The surface that this nanobody covers on its target, a Rap1a immunity protein domain-containing protein from Hyphomicrobiales, is mostly helical, with a short stretch of loop and a mixture of nonpolar and charged side chains.

Target sequence: MSIARGAPAAAEKRDWIFSGFELIEALEGRSGDEMSGEVGRIVSNARAIAYIAGVADAASGARWCGAGNVLPHELVDRVYTYLRTLASDRLKGSASSLVVEGLAEAFPCRAN

Starting nanobody: EVQLVESGGGVVQPGGSLRLSCAASGFTLYGSWMYWYRQAAGIERELIASIYIGGRTDYVDSVKGRFTISRDNSENTMYLQMNSLRAEDTGLYYCAKQSDNVLTAPSLDLDDLLVWGQGTLVTVSS

This is the structural model for those sequences.
């Protein structure tokens, strides 16, 4: 998701979809083409956390398990750590798919 | 409620050391983005050190190599170790926590994006 601060609304199509690279940059406070100092870093991180939370909500019970027993910061930290282990070719892919992979690895559902 | 209480400030000679503490309550310090700011008289608050994603730390150039930010999660306390202090380090030192509500904050002022402590005074003078 993109916050349209300072952008003239001419956002290109799908500018709200992250790659793995873009999600790492956002978590580290460096999202997008705009750089705005401390406020920019804070907002960048908050957007990334919200993105991960949304993906986690959608995939809960199906691809990862333990909602309610996992602290929000632990969830974000495990996803971040997973992304940092991936090769560059993998990081070109969709951030949402990679988040699900990281969540499933960290918090697997019981085998049926 | 979220509270941050700084301590450890005082008067010290140039070249001396101080250790500042930031006791946190109302939230778990682990995983939170935490900051040290300072404010000299007549100047805006300056970010000087941070602990952010993955526990990574960052410092403004003027304090690199002299100041160290750290945390003790069992005591829910963040620290700033300040060595080789200089006259220009004199000021009011604040710890701050990134708000959980950044995306719904009423403005983009740092006072709305961060939760602040009350500050602790450091005076470096001969």
């Amino acid at each position: 998701m993109s916050i349209a601060r300072g952008a003239p609304a001419a956002a290109e199509k799908r500018d709200w979809i992250f790659s793995g690279f873009e999600l790492i940059e956002a978590l580290e406070g460096r999202s997008g083409d705009e750089m705005s100092g401390e406020v920019g870093r804070i907002v960048s991180n908050a957007r990334a956390i919200a993105y991960i939370a949304g993906v986690a909500d959608a995939a809960s019970g199906a691809r990862w398990c333990g909602a309610g027993n996992v602290l929000p910061h632990e969830l974000v930290d495990r996803v971040y750590t997973y992304l940092r282990t991936l090769a560059s070719d993998r990081l070109k892919g969709s951030a949402s798919s990679l988040v699900v992979e990281g969540l499933a690895e960290a918090f697997p559902c019981r085998a049926n | 409620e979220v509270q941050l209480v700084e301590s450890g400030g005082g008067v010290v000679q140039p070249g001396g050391s101080l250790r500042l503490s930031c006791a946190a309550s109302g939230f778990t310090l682990y995983g939170s983005w935490m900051y040290w700011y300072r404010q000299a008289a007549g100047i805006e608050r300056e970010l000087i050190a941070s602990i952010y994603i993955g526990g990574r730390t960052d410092y403004v150039d003027s304090v690199k190599g002299r100041f160290t930010i750290s945390r003790d999660n069992s005591e829910n306390t963040m620290y700033l170790q300040m060595n080789s202090l200089r006259a220009e380090d004199t000021g009011l030192y604040y710890c701050a926590k990134q708000s959980d509500n950044v995306l719904t904050a009423p403005s983009l002022d740092l006072d709305d994006l961060l939760v602040w402590g009350q500050g602790t005074l450091v005076t470096v003078s001969s």

Numbering runs sequentially along each chain and follows no antibody scheme. At the start, the binder's CDR3 lies along the target helix spanning E38 to R47, while CDR1 and CDR2 reach target L27, E28, N45, H73, D77 and Y80. All structures and binding effects here are computed, and none has been tested by experiment. Each candidate makes one replacement in the parent sequence, the best binder so far.

What happens with Y to L at position 30, in CDR1?

Result: Predicted binding is about the same, and the parent sequence stays. The tyrosine touches target H73 and hydrogen-bonds to target D77. Leucine gives up that bond but makes a backbone hydrogen bond with target H73, which may compensate.

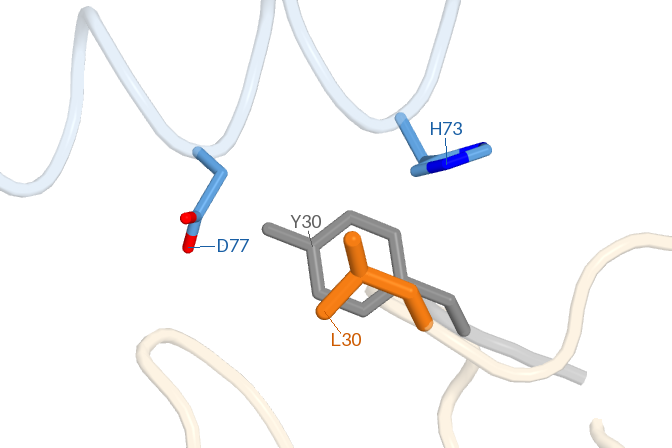
Y to L at position 30 beside target H73 and D77, with the old side chain gray, the new one orange and target residues blue. The close-ups each come from a single predicted structure, whose polar contacts are dashed; the text counts only contacts that most of the models share.

How does L to W at position 108, in CDR3, fare?

Result: The modelled interaction is essentially unchanged, so leucine stays. It only grazes target V39 and V43, whereas tryptophan rests against both and adds target M35. More nonpolar contact here brings no evident reward.

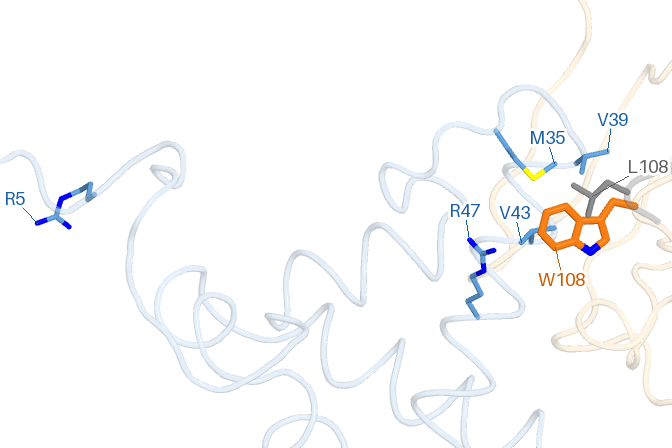
L to W at position 108, with target M35, V39 and V43.

What does Q to E at position 98, in CDR3, do?

Result: The replacement is expected to hurt. Both side chains touch target I42 and hydrogen-bond to target N45, so the cost may come from partly burying a charge. Binder R56 also loses its hydrogen bond to target Y80.

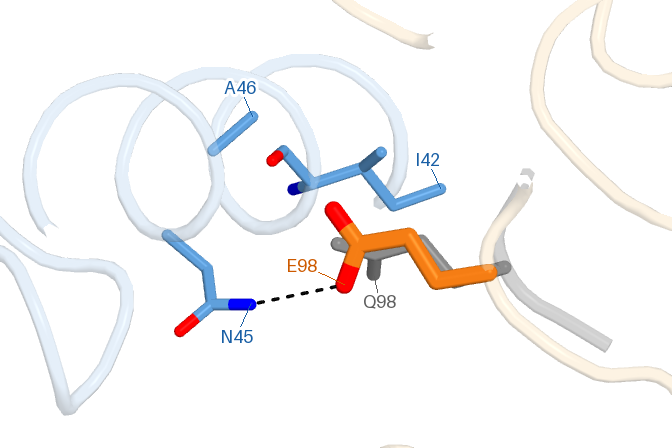
Q to E at position 98, with target I42, N45 and A46.

What follows from I to R at position 53, in CDR2?

Result: This candidate is predicted to bind far more tightly and becomes the parent sequence. Isoleucine lies against target L27, E28 and Y80. Arginine keeps the L27 and Y80 contacts and adds a salt bridge to target D77, probably suiting a site that offers both nonpolar surface and an acid. Binder W33 also gains a hydrogen bond to the backbone of target L27.

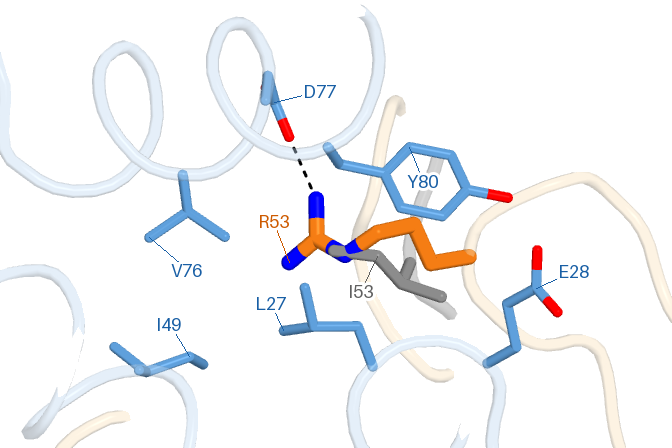
I to R at position 53, with target L27, E28, D77 and Y80.

How does binding respond to L to T at position 110, in CDR3?

Result: The modelled interaction gets much weaker. Threonine keeps leucine's contact with target V39 and adds target I42, so the local contacts do not explain the drop. Elsewhere, binder Y30 loses its packing against target D77 and binder W33 leaves target I42, suggesting a wider shift.

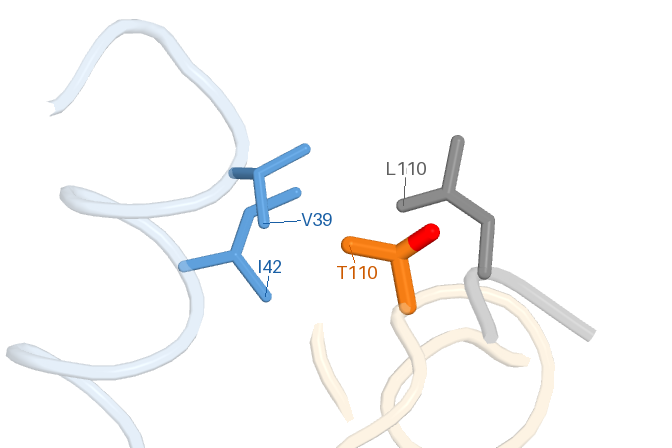
L to T at position 110 near target V39 and I42, with the old binder overlaid on the new pose.

What is the effect of G to V at position 54, in CDR2?

Result: The predicted effect is strongly negative. Glycine just brushes target Y80, and valine finds no lasting partner, while binder W33 loses packing against target L27, G29 and R41. The loop may need glycine's small size or backbone freedom.

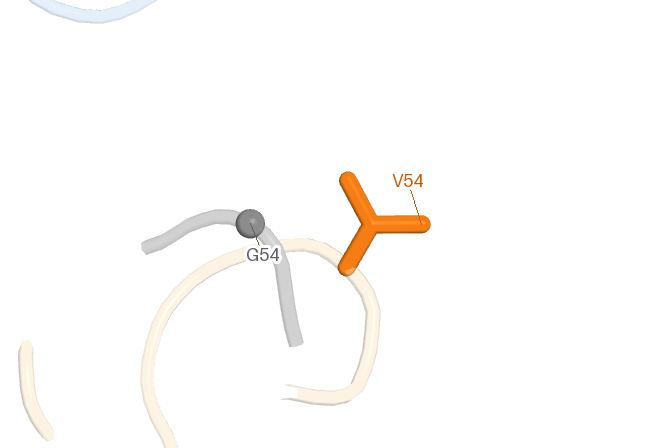
G to V at position 54, with the old binder overlaid on the new pose and no target residue near enough to draw.

What happens with Y to R at position 52, in CDR2?

Result: The candidate is predicted to bind far worse. Tyrosine covers target E28, G29 and E38 and hydrogen-bonds to the last. Arginine forms a salt bridge with target E38, but the lost ring packing and the nearby positive charge of target R41 probably outweigh it.

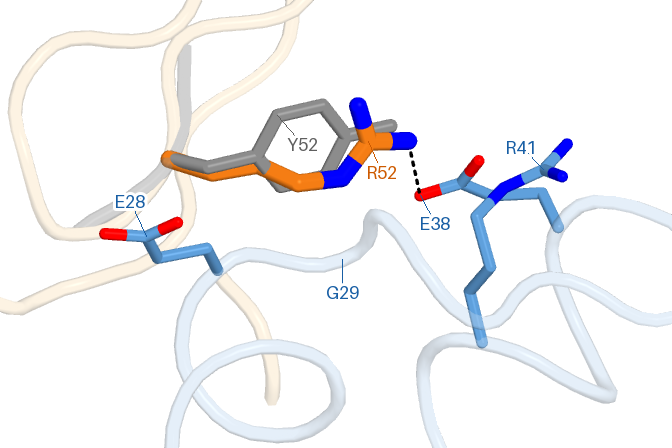
Y to R at position 52, with target E28, G29, E38 and R41.

How does R to F at position 53 compare with the parent sequence?

Result: It is predicted to bind much more weakly. Phenylalanine sits against target V76 and D77, giving up the salt bridge to D77 and the contacts with target L27 and Y80. Since isoleucine also trails arginine, nonpolar bulk alone seems insufficient here.

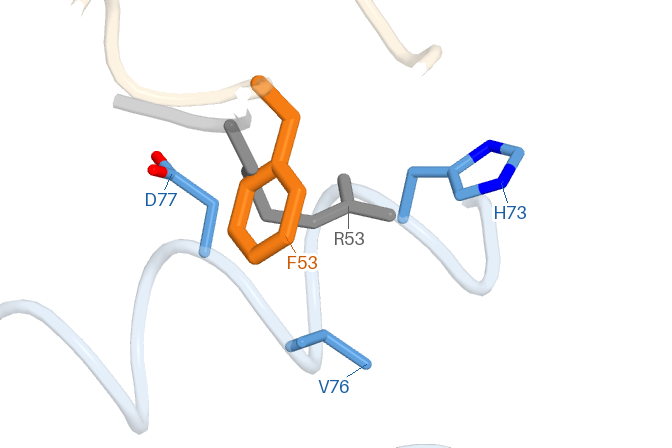
R to F at position 53 near target H73, V76 and D77, with the old binder overlaid on the new pose.

What does R to Q at position 56, in CDR2, do?

Result: This replacement is expected to hurt badly. Arginine hydrogen-bonds to the backbone of target E28 and G29 and leans on target R30. Glutamine holds no steady contact, perhaps because it is too short to reach that loop.

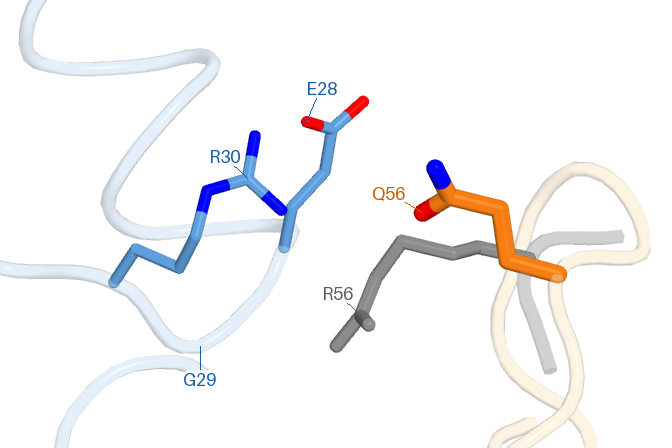
R to Q at position 56, with target E28, G29 and R30.

What comes of G to D at position 54?

Result: The modelled interaction gets far weaker. Aspartate turns a glancing contact with target Y80 into packing and a hydrogen bond, but binder W33 loses its bond to the target L27 backbone and binder Y52 leaves target E28 and G29. As with valine, a side chain here appears to unsettle neighbouring contacts.

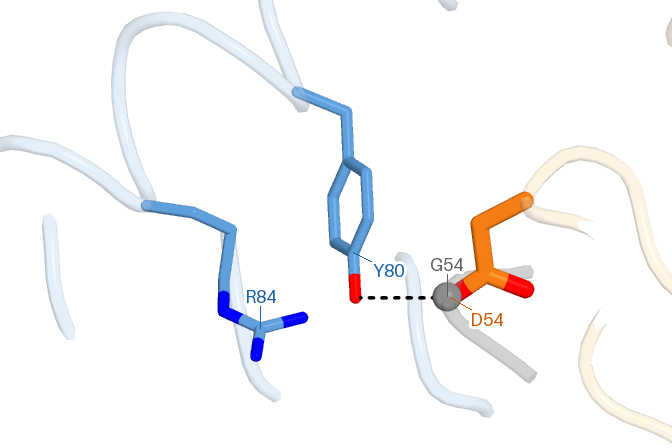
G to D at position 54, with target Y80 and R84.

How does Y to G at position 52 fare?

Result: The predicted effect is large and negative. Glycine keeps none of the tyrosine's contacts with target E28, G29 and E38. A new salt bridge between binder D58 and target R41 apparently cannot make up for the missing ring.

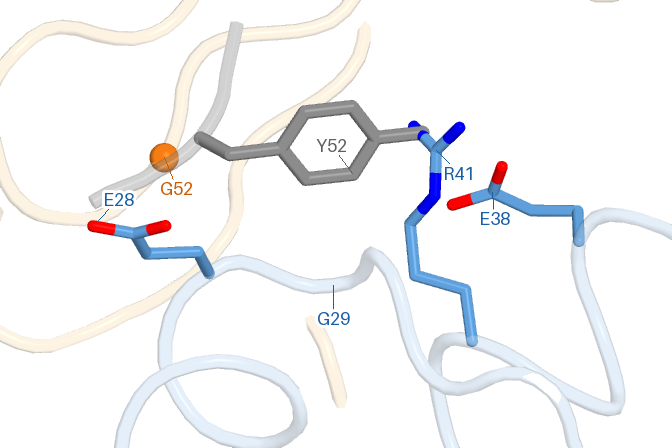
Y to G at position 52, with target E28, G29, E38 and R41.

What is the effect of W to F at position 33, in CDR1?

Result: The candidate is predicted to bind better and becomes the parent sequence, keeping R53. Tryptophan touches target L27, G29, R41, I42 and N45 and hydrogen-bonds to the L27 backbone. Phenylalanine lacks that bond and touches target L27, E28, G29 and N45. Binder Y52 now gains packing and a hydrogen bond with target R41, so the smaller ring may make room for its neighbour.

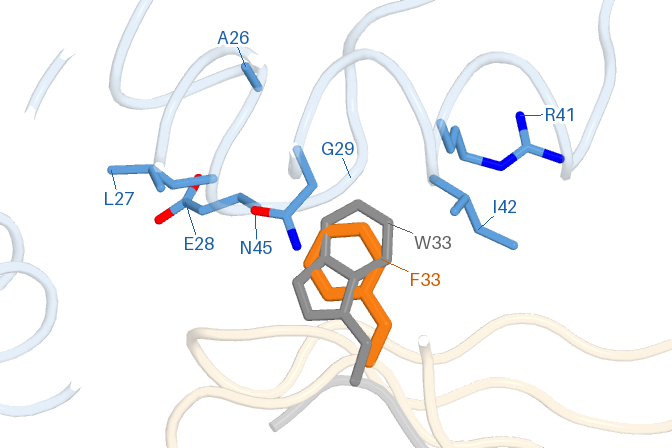
W to F at position 33, with target L27, E28, G29, R41, I42 and N45.

What follows from F to V at position 33?

Result: This candidate is predicted to bind much more weakly. Valine loses target L27, E28 and G29 and scarcely reaches target N45, while binder Y35 and Y52 both lose hydrogen bonds to target E38. Spanning this patch seems to take something as broad as an aromatic ring.

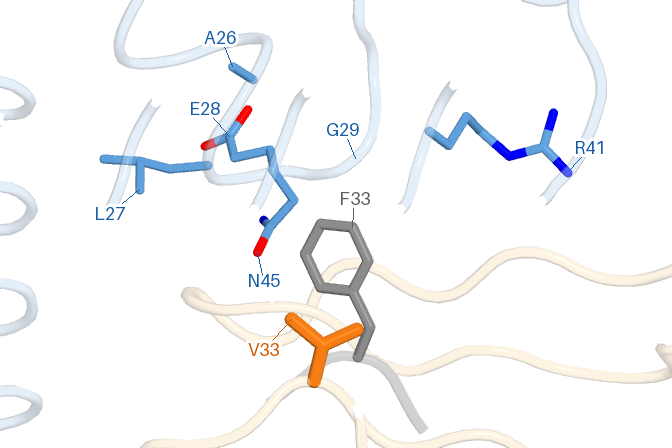
F to V at position 33, with target L27, E28, G29 and N45.

How does binding respond to Y to D at position 35, in CDR1?

Result: The modelled interaction gets much weaker. Tyrosine lies against target E38 and I42 and hydrogen-bonds to E38. Aspartate trades these for a salt bridge with target R41, and binder F33 slides from target L27, E28 and G29 onto R41 and I42. The new charge pair seems a poor exchange for the original packing.

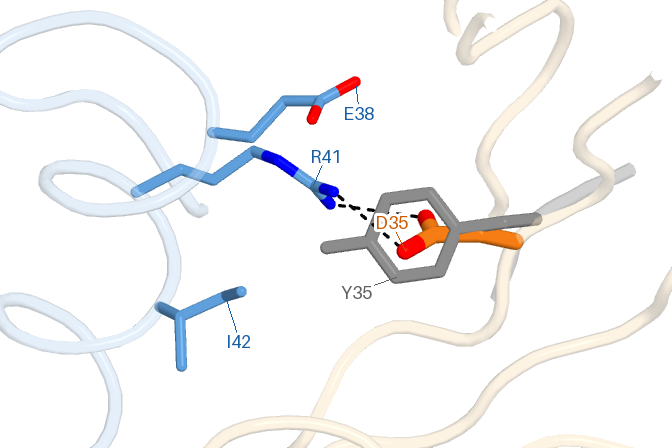
Y to D at position 35, with target E38, R41 and I42.

What happens with R to S at position 56?

Result: The candidate is predicted to bind worse. Serine, like glutamine, loses the hydrogen bonds to the backbone of target E28 and G29 and the contact with target R30. Arginine's reach appears to be worth having despite the like charges of target R30 and R41 nearby.

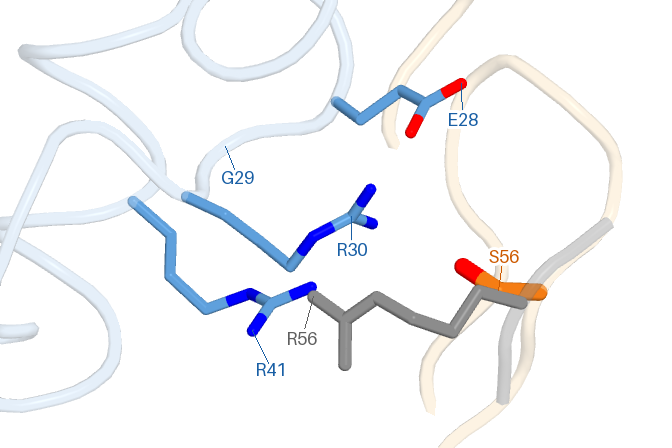
R to S at position 56, with target E28, G29, R30 and R41.

What does Y to D at position 52 do?

Result: The predicted effect is strongly negative. In this parent sequence, tyrosine touches target E28, G29, E38 and R41 and hydrogen-bonds to the last two. The candidate cannot be placed reliably on the target, so its contacts are unknown. Losing the ring and setting an acid near two glutamates are plausible causes.

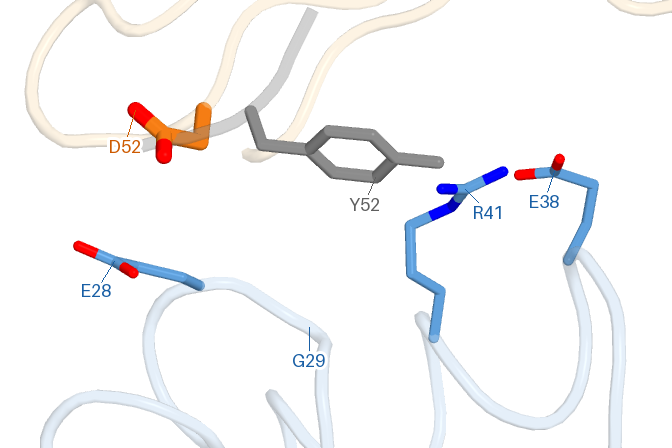
Y to D at position 52, with target E28, G29, E38 and R41.

How does Q to S at position 98 fare?

Result: The predicted effect is roughly neutral, and glutamine is retained. Serine still touches target I42 but drops the hydrogen bonds to its backbone and to target N45. Binder R53 picks up a bond to target N45, which may offset the loss.

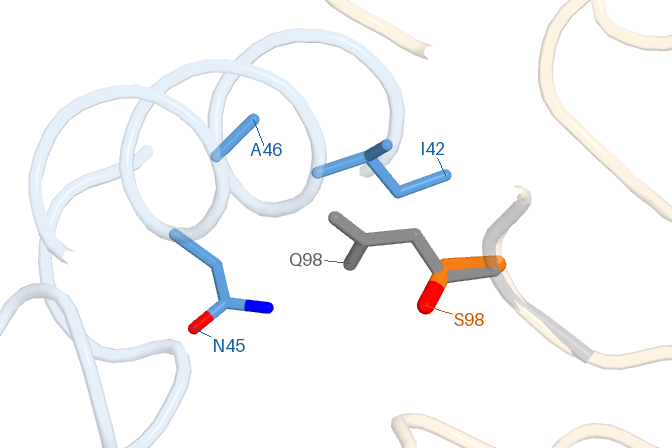
Q to S at position 98, with target I42, N45 and A46.

What comes of Y to W at position 35?

Result: The candidate is predicted to bind about equally well, and the parent sequence stays. Tryptophan reproduces tyrosine's hydrogen bond to target E38 and its packing against target E38 and I42. Set beside aspartate, this suggests that the position suits an aromatic hydrogen-bond donor.

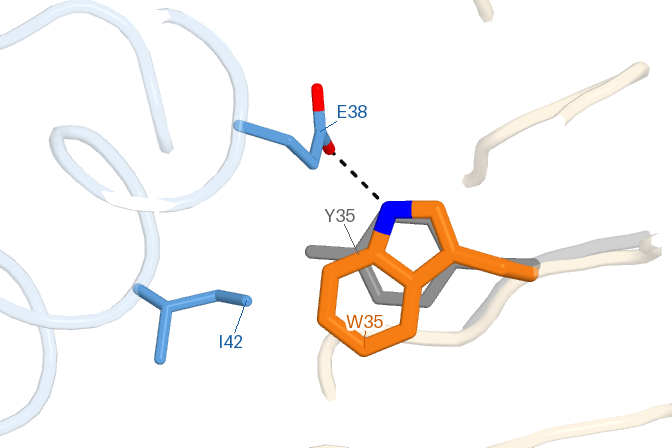
Y to W at position 35, with target E38 and I42.

What is the effect of Q to F at position 98?

Result: The replacement is expected to hurt greatly. Phenylalanine touches target I42 and I49 but makes neither of glutamine's hydrogen bonds. Because serine is tolerated without them, crowding is the likelier cause: binder Y35 parts from target I42, and binder Y52 from target E28 and G29.

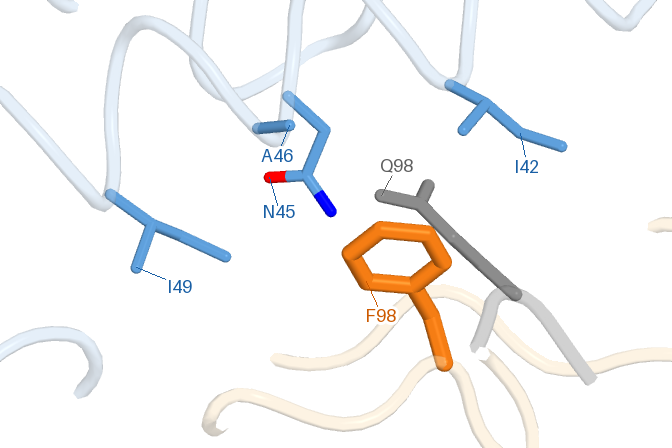
Q to F at position 98, with target I42, N45, A46 and I49.

The best design carries I to R at position 53 and W to F at position 33. It is predicted to bind far more tightly than the starting nanobody, and its interface is modelled with confidence.

Final sequence: EVQLVESGGGVVQPGGSLRLSCAASGFTLYGSFMYWYRQAAGIERELIASIYRGGRTDYVDSVKGRFTISRDNSENTMYLQMNSLRAEDTGLYYCAKQSDNVLTAPSLDLDDLLVWGQGTLVTVSS

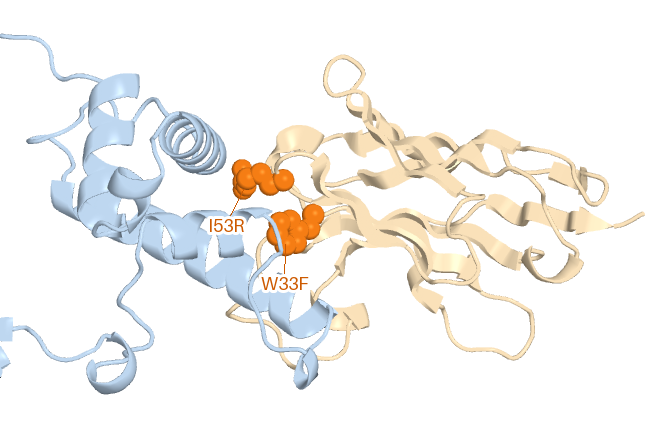
The final complex, with the target pale blue, the binder pale orange and the replaced side chains, F33 and R53, as orange spheres.

The predictions favor a binder whose CDR1 and CDR2 fit closely around target L27 to R30 and the adjoining helices. At binder position 53 they favor arginine, which lies against target L27 and Y80 while pairing with target D77. A second arginine, at 56, reaches the backbone of the target loop, and glycine at 54 seems to let the surrounding contacts settle. Three aromatic binder residues complete this region: phenylalanine at 33 across target L27 to G29, tyrosine or tryptophan at 35 bonding to target E38, and tyrosine at 52 bridging target E38 and R41.

In CDR3, binder V102, L103, L108, L110 and L113 cover the largely nonpolar helix face of target V39, I42, V43 and A46. Leucine is favored over threonine at binder position 110, extra bulk at 108 makes little difference, and position 98 suits a neutral polar residue such as glutamine or serine.

The predictions argue against removing the rings at binder positions 33, 35 and 52, giving up either arginine, adding a side chain at 54, or putting an acid or a bulky ring at 98. They also caution against a new salt bridge or hydrogen bond that comes at the expense of neighbouring packing.